The target is large ribosomal subunit protein uL18 from Verrucomicrobiota: MKLSKKKELSQKRRWRIRKKVNGTGDRPRVCVRFTNKNIHAQCIDDEKSHTLLGIATTHSDYKDILPNVGGAEKFGSAFGSKIKGAGVSSIVFDRAGRKYHGCVKAFADALRKEGLQF

The starting binder is a nanobody, numbered sequentially along its chain: QVKLQESGGGLVQPGGSLRLSCASSVPLSSFFHRGWYRQAPGKQRELVAGIFSSGGTDYADSVKGRFTISRDDAKNTVFLQMNSLTTEDTAVYYCNAVQLYGYDVDKYWGQGTQVTVSS

Predicted structure:
């Protein structure tokens, strides 16, 4: 059963348009975060302040993917395929909040190999 | 249960036009993306045109300027107007719709409608 999508959405909250990166419903923002044990990624519509898709290595489908260069490639391929499957071909890749590193590059390269434009 | 039904396919001469329709059993607002894909014999299924819930549209390069995707929310129907058809447009055309739920992407497909462009 699927409830209304309104259960979490604030009615009167103001949101801030990010100065550096702004995603839309048809060209969403993709961000990735590497922790010591996990990888998290989101596909976000900033105009609606809404996460369209998420993926994380804490989920059973991805629990064997390690937060290293090889894992970043595998995780990026998985998320890229999911984004393409949703009909999205163009994204805005957000590197903010993380130093550029081989993992971030491997993730981004995997997204490009799946056919995403950015 | 979501059901998609295509109509409007058929045989047409080069340079002709066709209009495909895809009726949905549920409101179009429940979808993130709706679109048309096509599959020619021996080829992979490819996106032809799509329309997002935002209203944004996307087209394959091979159809830009000739095809137009549109919708009628009151009739729960998505359309593909195909003009200036060539034999390269011959394929089975499939209606597709997508719903998003957190980690899940639910995809729905129609049964397909044949478009044949031939003298």
């Amino acid at each position: 059963m699927k409830l209304s999508k309104k259960k979490e959405l604030s009615q009167k909250r103001r949101w801030r348009i990010r100065k550096k990166v702004n995603g839309t419903g048809d060209r969403p923002r993709v961000c990735v975060r590497f922790t010591n044990k996990n990888i998290h990624a989101q596909c976000i519509d900033d105009e609606k302040s809404h996460t369209l898709l998420g993926i994380a290595t804490t989920h059973s489908d991805y629990k064997d993917i390690l937060p290293n260069v090889g894992g970043a490639e595998k995780f990026g391929s998985a998320f890229g395929s999911k984004i393409k499957g949703a009909g999205v071909s163009s994204i805005v890749f957000d590197r903010a909040g993380r130093k550029y590193h081989g993992c971030v590059k491997a993730f981004a390269d995997a997204l490009r190999k799946e056919g995403l434009q950015f | 249960q979501v059901k998609l039904q295509e109509s409007g396919g058929g045989l047409v001469q080069p340079g002709g036009s066709l209009r495909l329709s895809c009726a949905s059993s549920v409101p179009l607002s429940s979808f993130f993306h709706r679109g048309w894909y096509r599959q020619a014999p021996g080829k992979q299924r490819e996106l032809v045109a799509g329309i997002f819930s935002s209203g944004g549209t996307d087209y394959a390069d091979s159809v830009k300027g000739r095809f137009t995707i549109s919708r009628d929310d009151a009739k729960n129907t998505v359309f593909l107007q195909m003009n200036s058809l060539t034999t390269e447009d011959t394929a089975v055309y499939y209606c597709n719709a997508v719903q998003l739920y957190g980690y899940d992407v639910d995809k729905y497909w129609g049964q397909g409608t044949q478009v044949t462009v031939s003298s």

Everything said here about structures and binding comes from computed predictions, not measurements.

What happens with p.Val98Leu, where the binder's CDR3 valine rests against the target's Ala86? Predicted affinity falls sharply, and the model finds no reliable placement for the binder. Leucine is also hydrophobic but reaches farther, so the space beside Ala86 may be too tight for it. The starting sequence remains the working design.

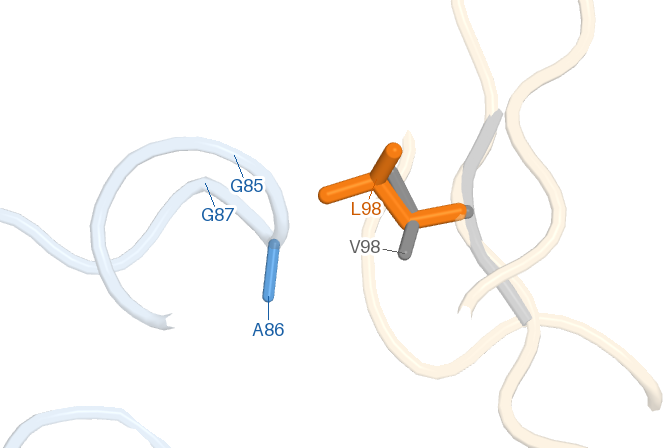
The p.Val98Leu mutation overlaid on the earlier pose near Gly85, Ala86 and Gly87, with the old side chain gray, the new one orange and target residues blue. In every panel, a dashed line is a polar contact in that particular model; a bond that most other predictions lack is treated as absent in the text.

How does p.Ser54His fare, replacing a CDR2 serine that just grazes the target's Asp26? The design is much less likely to bind, by the model, and its pose is uncertain. A bulky ring may fit poorly against this target loop. Serine stays.

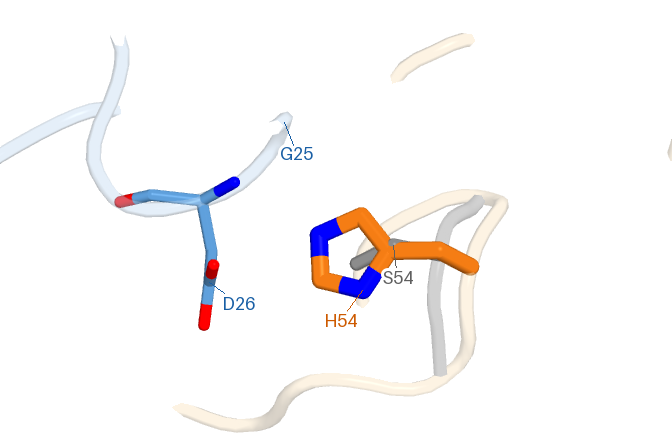
The p.Ser54His mutation beside the target's Gly25 and Asp26.

What does p.Leu100His do to a CDR3 position that lies against the target's Leu52 and Leu53? Computed binding goes down steeply, with no dependable pose. A polar ring is probably a poor partner for two greasy side chains, and leucine is retained.

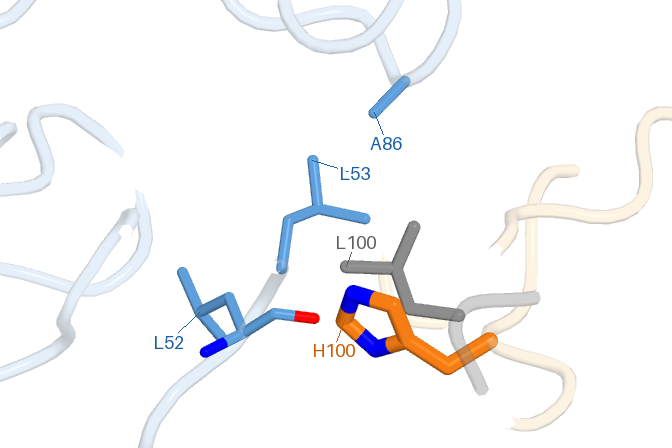
The p.Leu100His mutation overlaid on the earlier pose near the target's Leu52, Leu53 and Ala86.

What about p.Ser54Asn, at the serine that brushes the target's Asp26? The predicted effect is positive. Asn54 forms a hydrogen bond with Asp26, likely because its amide offers a donor with more reach than serine and less bulk than histidine. This becomes the working design.

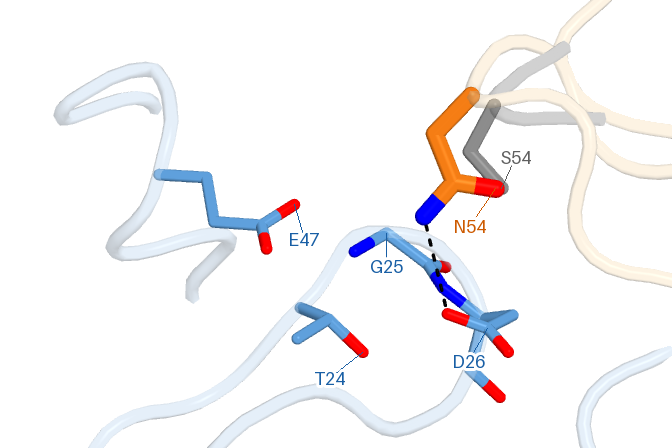
The p.Ser54Asn mutation with the target's Thr24, Gly25, Asp26 and Glu47.

What follows from p.Tyr103Trp, where the CDR3 tyrosine covers the target's Gly54, Ile55 and His59 and makes a backbone hydrogen bond to Lys82? Predicted affinity is about the same. Tryptophan preserves these contacts and also reaches the target's Ala56, but the extra surface apparently adds little. The mutation is not kept.

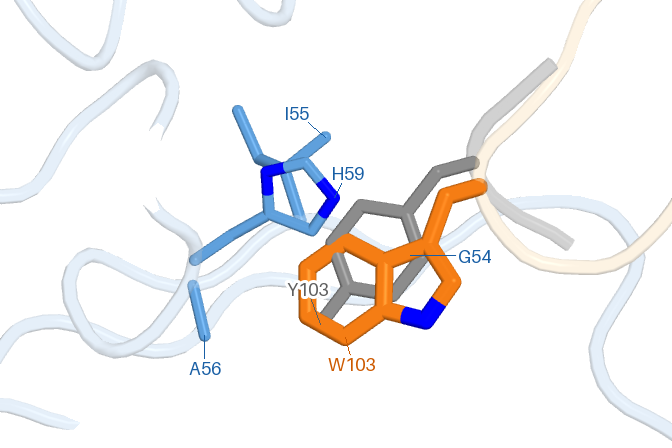
The p.Tyr103Trp mutation with the target's Gly54, Ile55, Ala56 and His59.

How does the complex respond to p.Asp104Glu, at a CDR3 aspartate in marginal contact with the target's Leu53? Computed binding hardly moves. The longer glutamate forms a salt bridge with the target's Lys82, but such pairs may gain little when water competes for both charges. Aspartate stays.

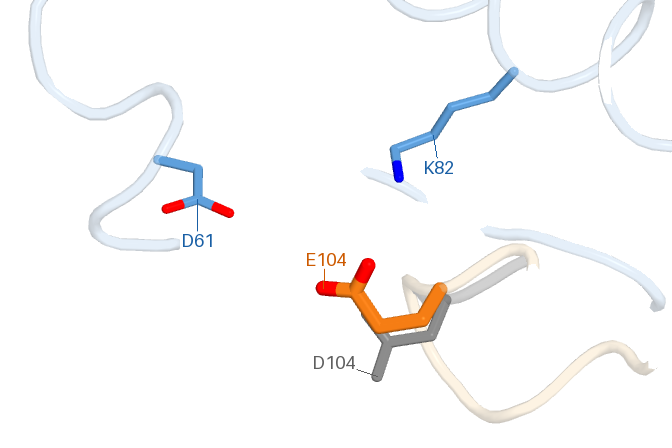
The p.Asp104Glu mutation with the target's Asp61 and Lys82.

What comes of p.Asn54Tyr/p.Tyr103Asp, replacing both the hydrogen-bond partner of the target's Asp26 and the ring over its Gly54, Ile55 and His59? The pair is predicted to destabilize the complex severely, leaving no trustworthy pose. Tyrosine may crowd the Asp26 loop, or aspartate may bring an unwelcome charge to the other patch. Their effects cannot be separated, and both are dropped.

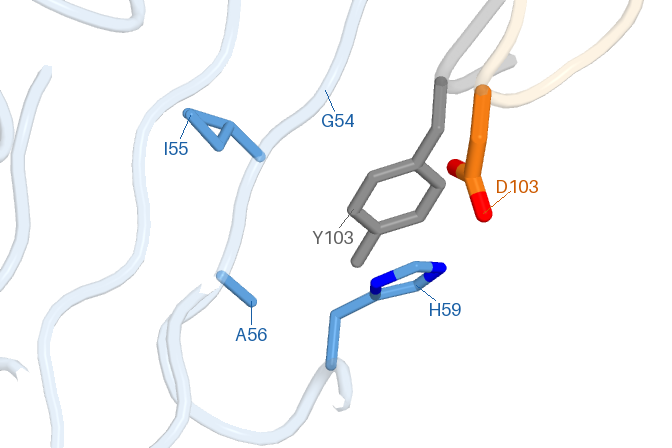
The p.Tyr103Asp mutation overlaid on the earlier pose near the target's Gly54, Ile55, Ala56 and His59.

What is the effect of p.His33Arg, where a CDR1 histidine leans on the target's Gly87? Predicted affinity rises. Arginine leans on the same residue, so the contacts do not explain the gain, although a flexible hydrogen-bond donor could suit the exposed backbone of a glycine loop. Arg33 joins the working design.

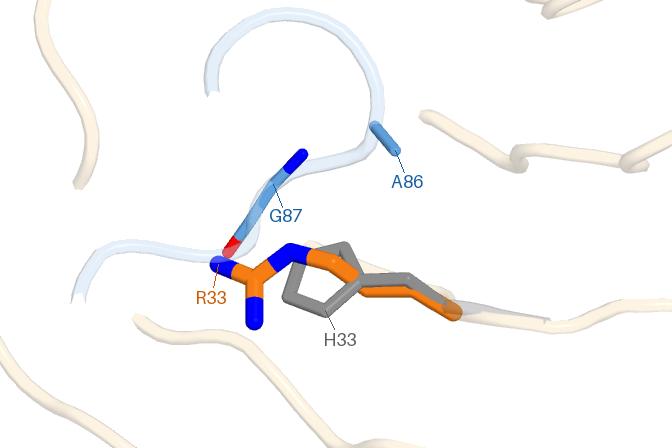
The p.His33Arg mutation beside the target's Ala86 and Gly87.

How does p.Gly102Met/p.Tyr103Arg turn out, given that the glycine pairs backbone to backbone with the target's Gly54 and the tyrosine lies across Gly54, Ile55 and His59? The pair is predicted to stabilize the complex. Both positions keep their backbone hydrogen bonds. Arg103 gives up the packing on Gly54 and Ile55 but touches and hydrogen-bonds to His59, while the binder's Val105 gains contact with the target's Lys82. The loop may sit more comfortably, though this design alone cannot credit either mutation. Both enter the working design.

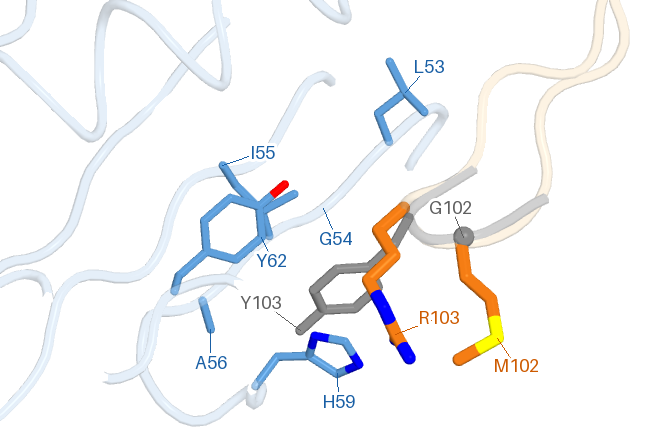
The p.Gly102Met/p.Tyr103Arg mutations with the target's Leu53 to Ala56, His59 and Tyr62.

What happens with p.Asp58Asn/p.Arg103Tyr, changing a CDR2 aspartate that skims the target's Gly87 and the arginine bonded to its His59? Computed binding goes down. Asn58 hydrogen-bonds to the target's Ser89 and Gly87 backbone, and Tyr103 regains its former packing without the hydrogen bond to His59. Elsewhere, the binder's Phe32 loses contact with Ala86, and its Lys107 loses a hydrogen bond to the Gly85 backbone. These losses may outweigh the gains, and neither mutation is kept.

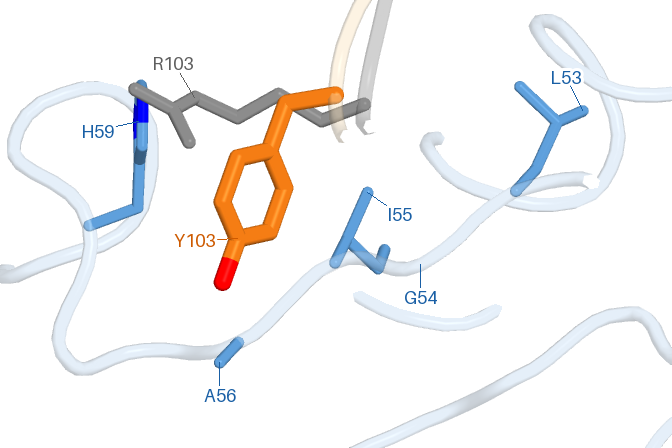
The p.Arg103Tyr mutation with the target's Leu53 to Ala56 and His59.

What about p.Met102Gly/p.Lys107Gln, where the methionine pairs with the backbone of the target's Gly54 and the CDR3 lysine touches Gly85 and bonds to its backbone? The predicted effect is neutral. Both hydrogen bonds survive, though the packing on Gly85 goes. Glutamine can probably stand in for lysine as a donor. The working design is unchanged.

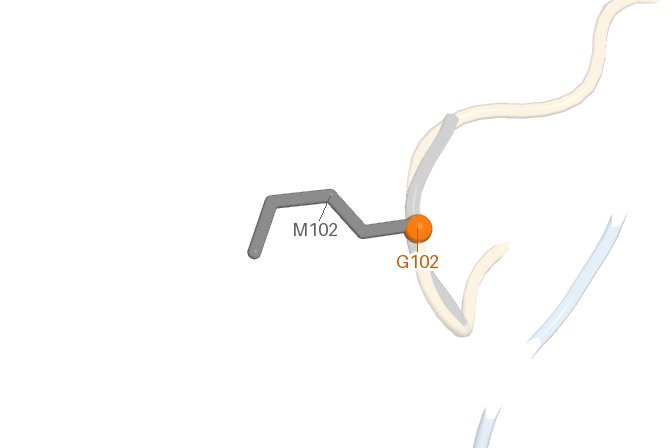
A close-up of the p.Met102Gly mutation, with no target residue near enough to draw.

What does p.Arg103Ser do, shortening the side chain that touches and hydrogen-bonds to the target's His59? The design is about as likely to bind, by the model. Serine loses the His59 contacts and keeps only the backbone hydrogen bond to the target's Lys82, suggesting that arginine's side-chain contacts are dispensable. Arg103 stays, as serine offers no gain.

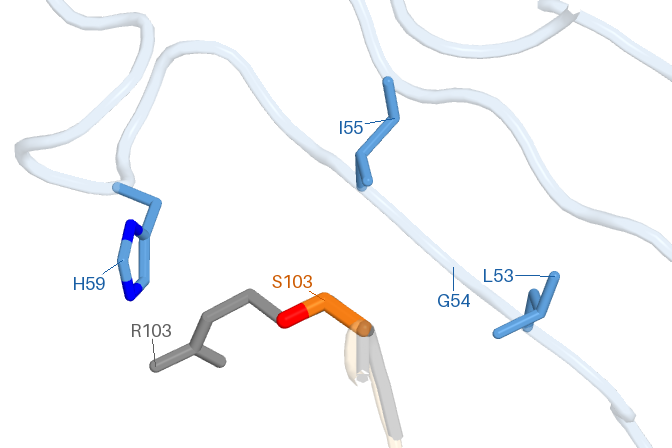
The p.Arg103Ser mutation with the target's Leu53, Gly54, Ile55 and His59.

How does p.Arg103Tyr fare alone, at the same partner of the target's His59? Predicted affinity falls, so arginine is retained. Tyrosine again covers Gly54, Ile55 and His59 and keeps the backbone bond to Lys82, and the binder's Met102 now touches the target's Thr51. The added contacts do not explain the decline. Since serine is tolerated, the earlier gain may owe more to removing the large ring than to adding arginine.

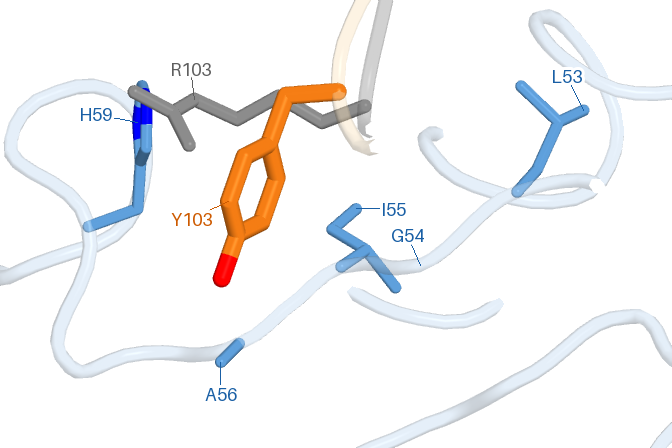
The p.Arg103Tyr mutation beside the target's Leu53 to Ala56 and His59.

What follows from p.Phe32Leu/p.Asp58Tyr, where the CDR1 phenylalanine nestles among the target's Gly25, Leu52, Ala86 and Val88 and the aspartate scarcely meets Gly87? The predicted effect is strongly negative, and the binder has no convincing placement. Leucine may underfill the hydrophobic site, or tyrosine may crowd the neighboring loop. Both are discarded.

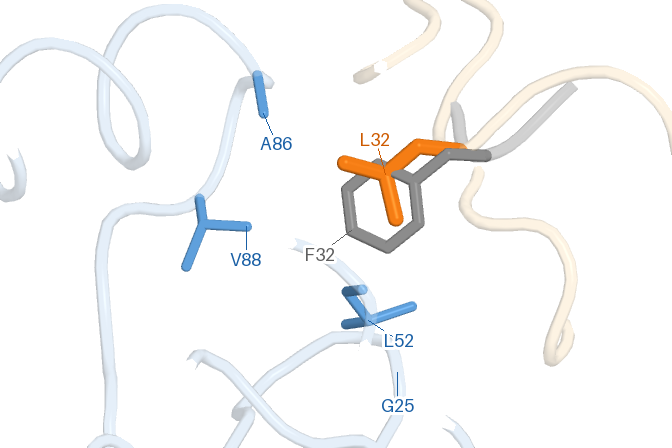
The p.Phe32Leu mutation overlaid on the earlier pose among the target's Gly25, Leu52, Ala86 and Val88.

What does p.Met102Gly do by itself, at the residue paired with the backbone of the target's Gly54? Computed binding is essentially unchanged. Glycine makes the same hydrogen bond, which needs no side chain. This points to position 103 as the source of the earlier joint gain. Methionine stays in the working design.

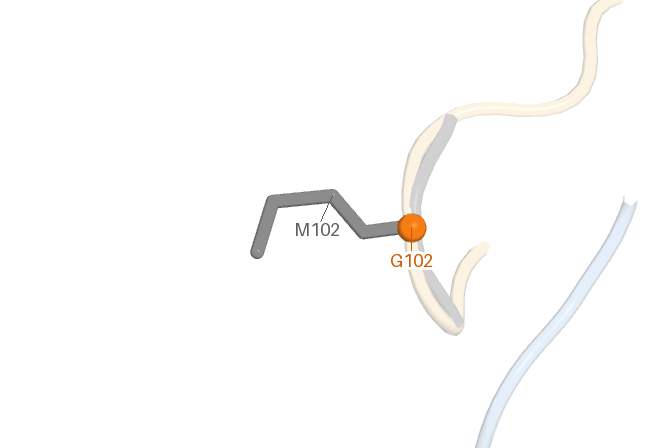
The p.Met102Gly mutation, with no target residue close enough to be shown.

How does p.Phe32Glu/p.Arg103His turn out, replacing the ring beside the target's Leu52, Ala86 and Val88 and the arginine bonded to its His59? Predicted affinity drops steeply, and no reliable pose emerges. Burying a charge among hydrophobic residues is a plausible cause, but the histidine may contribute too. Neither is carried forward.

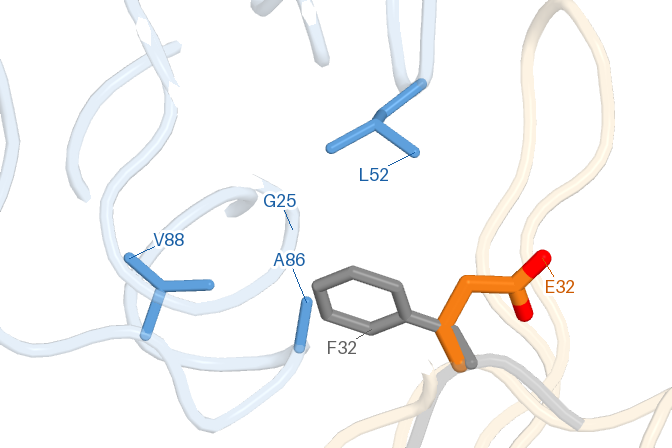
The p.Phe32Glu mutation overlaid on the earlier pose among the target's Gly25, Leu52, Ala86 and Val88.

What comes of p.Phe32Val/p.Val105Phe, exchanging that same phenylalanine with a CDR3 valine that contacts the target's Leu53, Lys82 and Ala86? The design is far less likely to bind, by the model, with no settled pose. Valine could leave a gap at 32, and phenylalanine could collide with the target helix at 105. Either might suffice, and both are dropped.

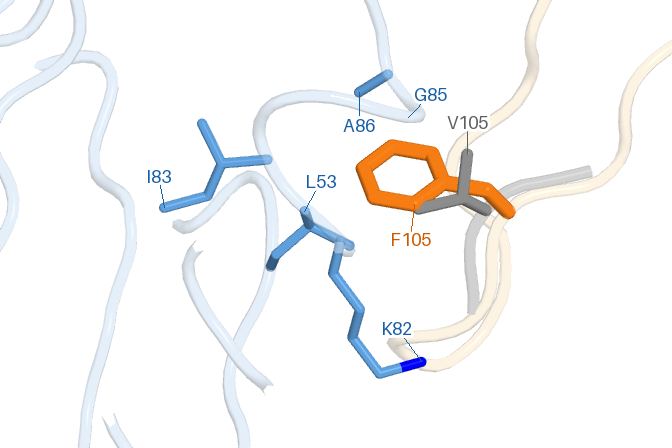
The p.Val105Phe mutation overlaid on the earlier pose near the target's Leu53, Lys82, Ile83, Gly85 and Ala86.

Which design is best overall? It carries p.His33Arg/p.Ser54Asn/p.Gly102Met/p.Tyr103Arg and is far more likely to bind than the start, by the model. Its interface is confidently predicted, and here Arg33 also hydrogen-bonds to the backbone of the target's Gly87. Its sequence is: QVKLQESGGGLVQPGGSLRLSCASSVPLSSFFRRGWYRQAPGKQRELVAGIFSNGGTDYADSVKGRFTISRDDAKNTVFLQMNSLTTEDTAVYYCNAVQLYMRDVDKYWGQGTQVTVSS

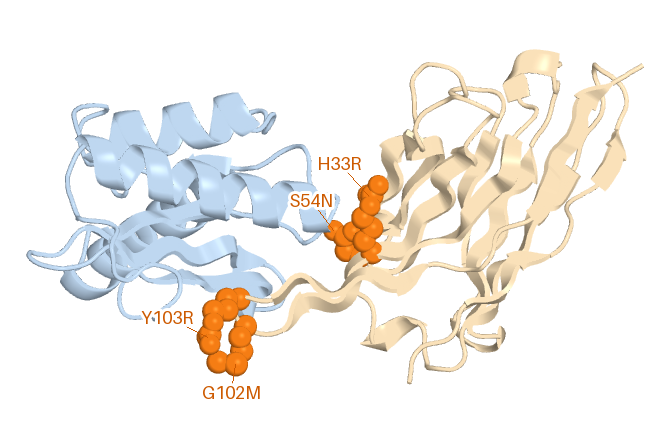
The whole final complex, with the target pale blue, the binder pale orange and the side chains that differ from the start as orange spheres.

What does this target want from a binder? The predictions favor closely fitted hydrophobic side chains over the target's Leu52, Leu53, Ala86 and Val88, supplied by the binder's Phe32, Val98, Leu100 and Val105. The evidence is most direct for Val98 and Leu100, since Phe32 and Val105 change only alongside other positions. The binder's Phe52, never varied, adds packing on Asp26, Gly87 and Val88.

Around this core, the predictions favor hydrogen-bond donors: asparagine at binder position 54 for the target's Asp26, arginine at 33 for the Gly87 backbone, and lysine or apparently glutamine at 107 for the Gly85 backbone. Binder positions 102 and 103 seem to act mainly through backbone bonds to the target's Gly54 and Lys82, with glycine or methionine acceptable at 102 and arginine or serine preferred to tyrosine at 103.

The predictions argue against leucine at binder position 98, histidine at 100 and bulky rings at 54, and more tentatively against shrinking or charging Phe32 or enlarging Val105. Extra contacts alone, even a salt bridge, do not reliably raise predicted affinity.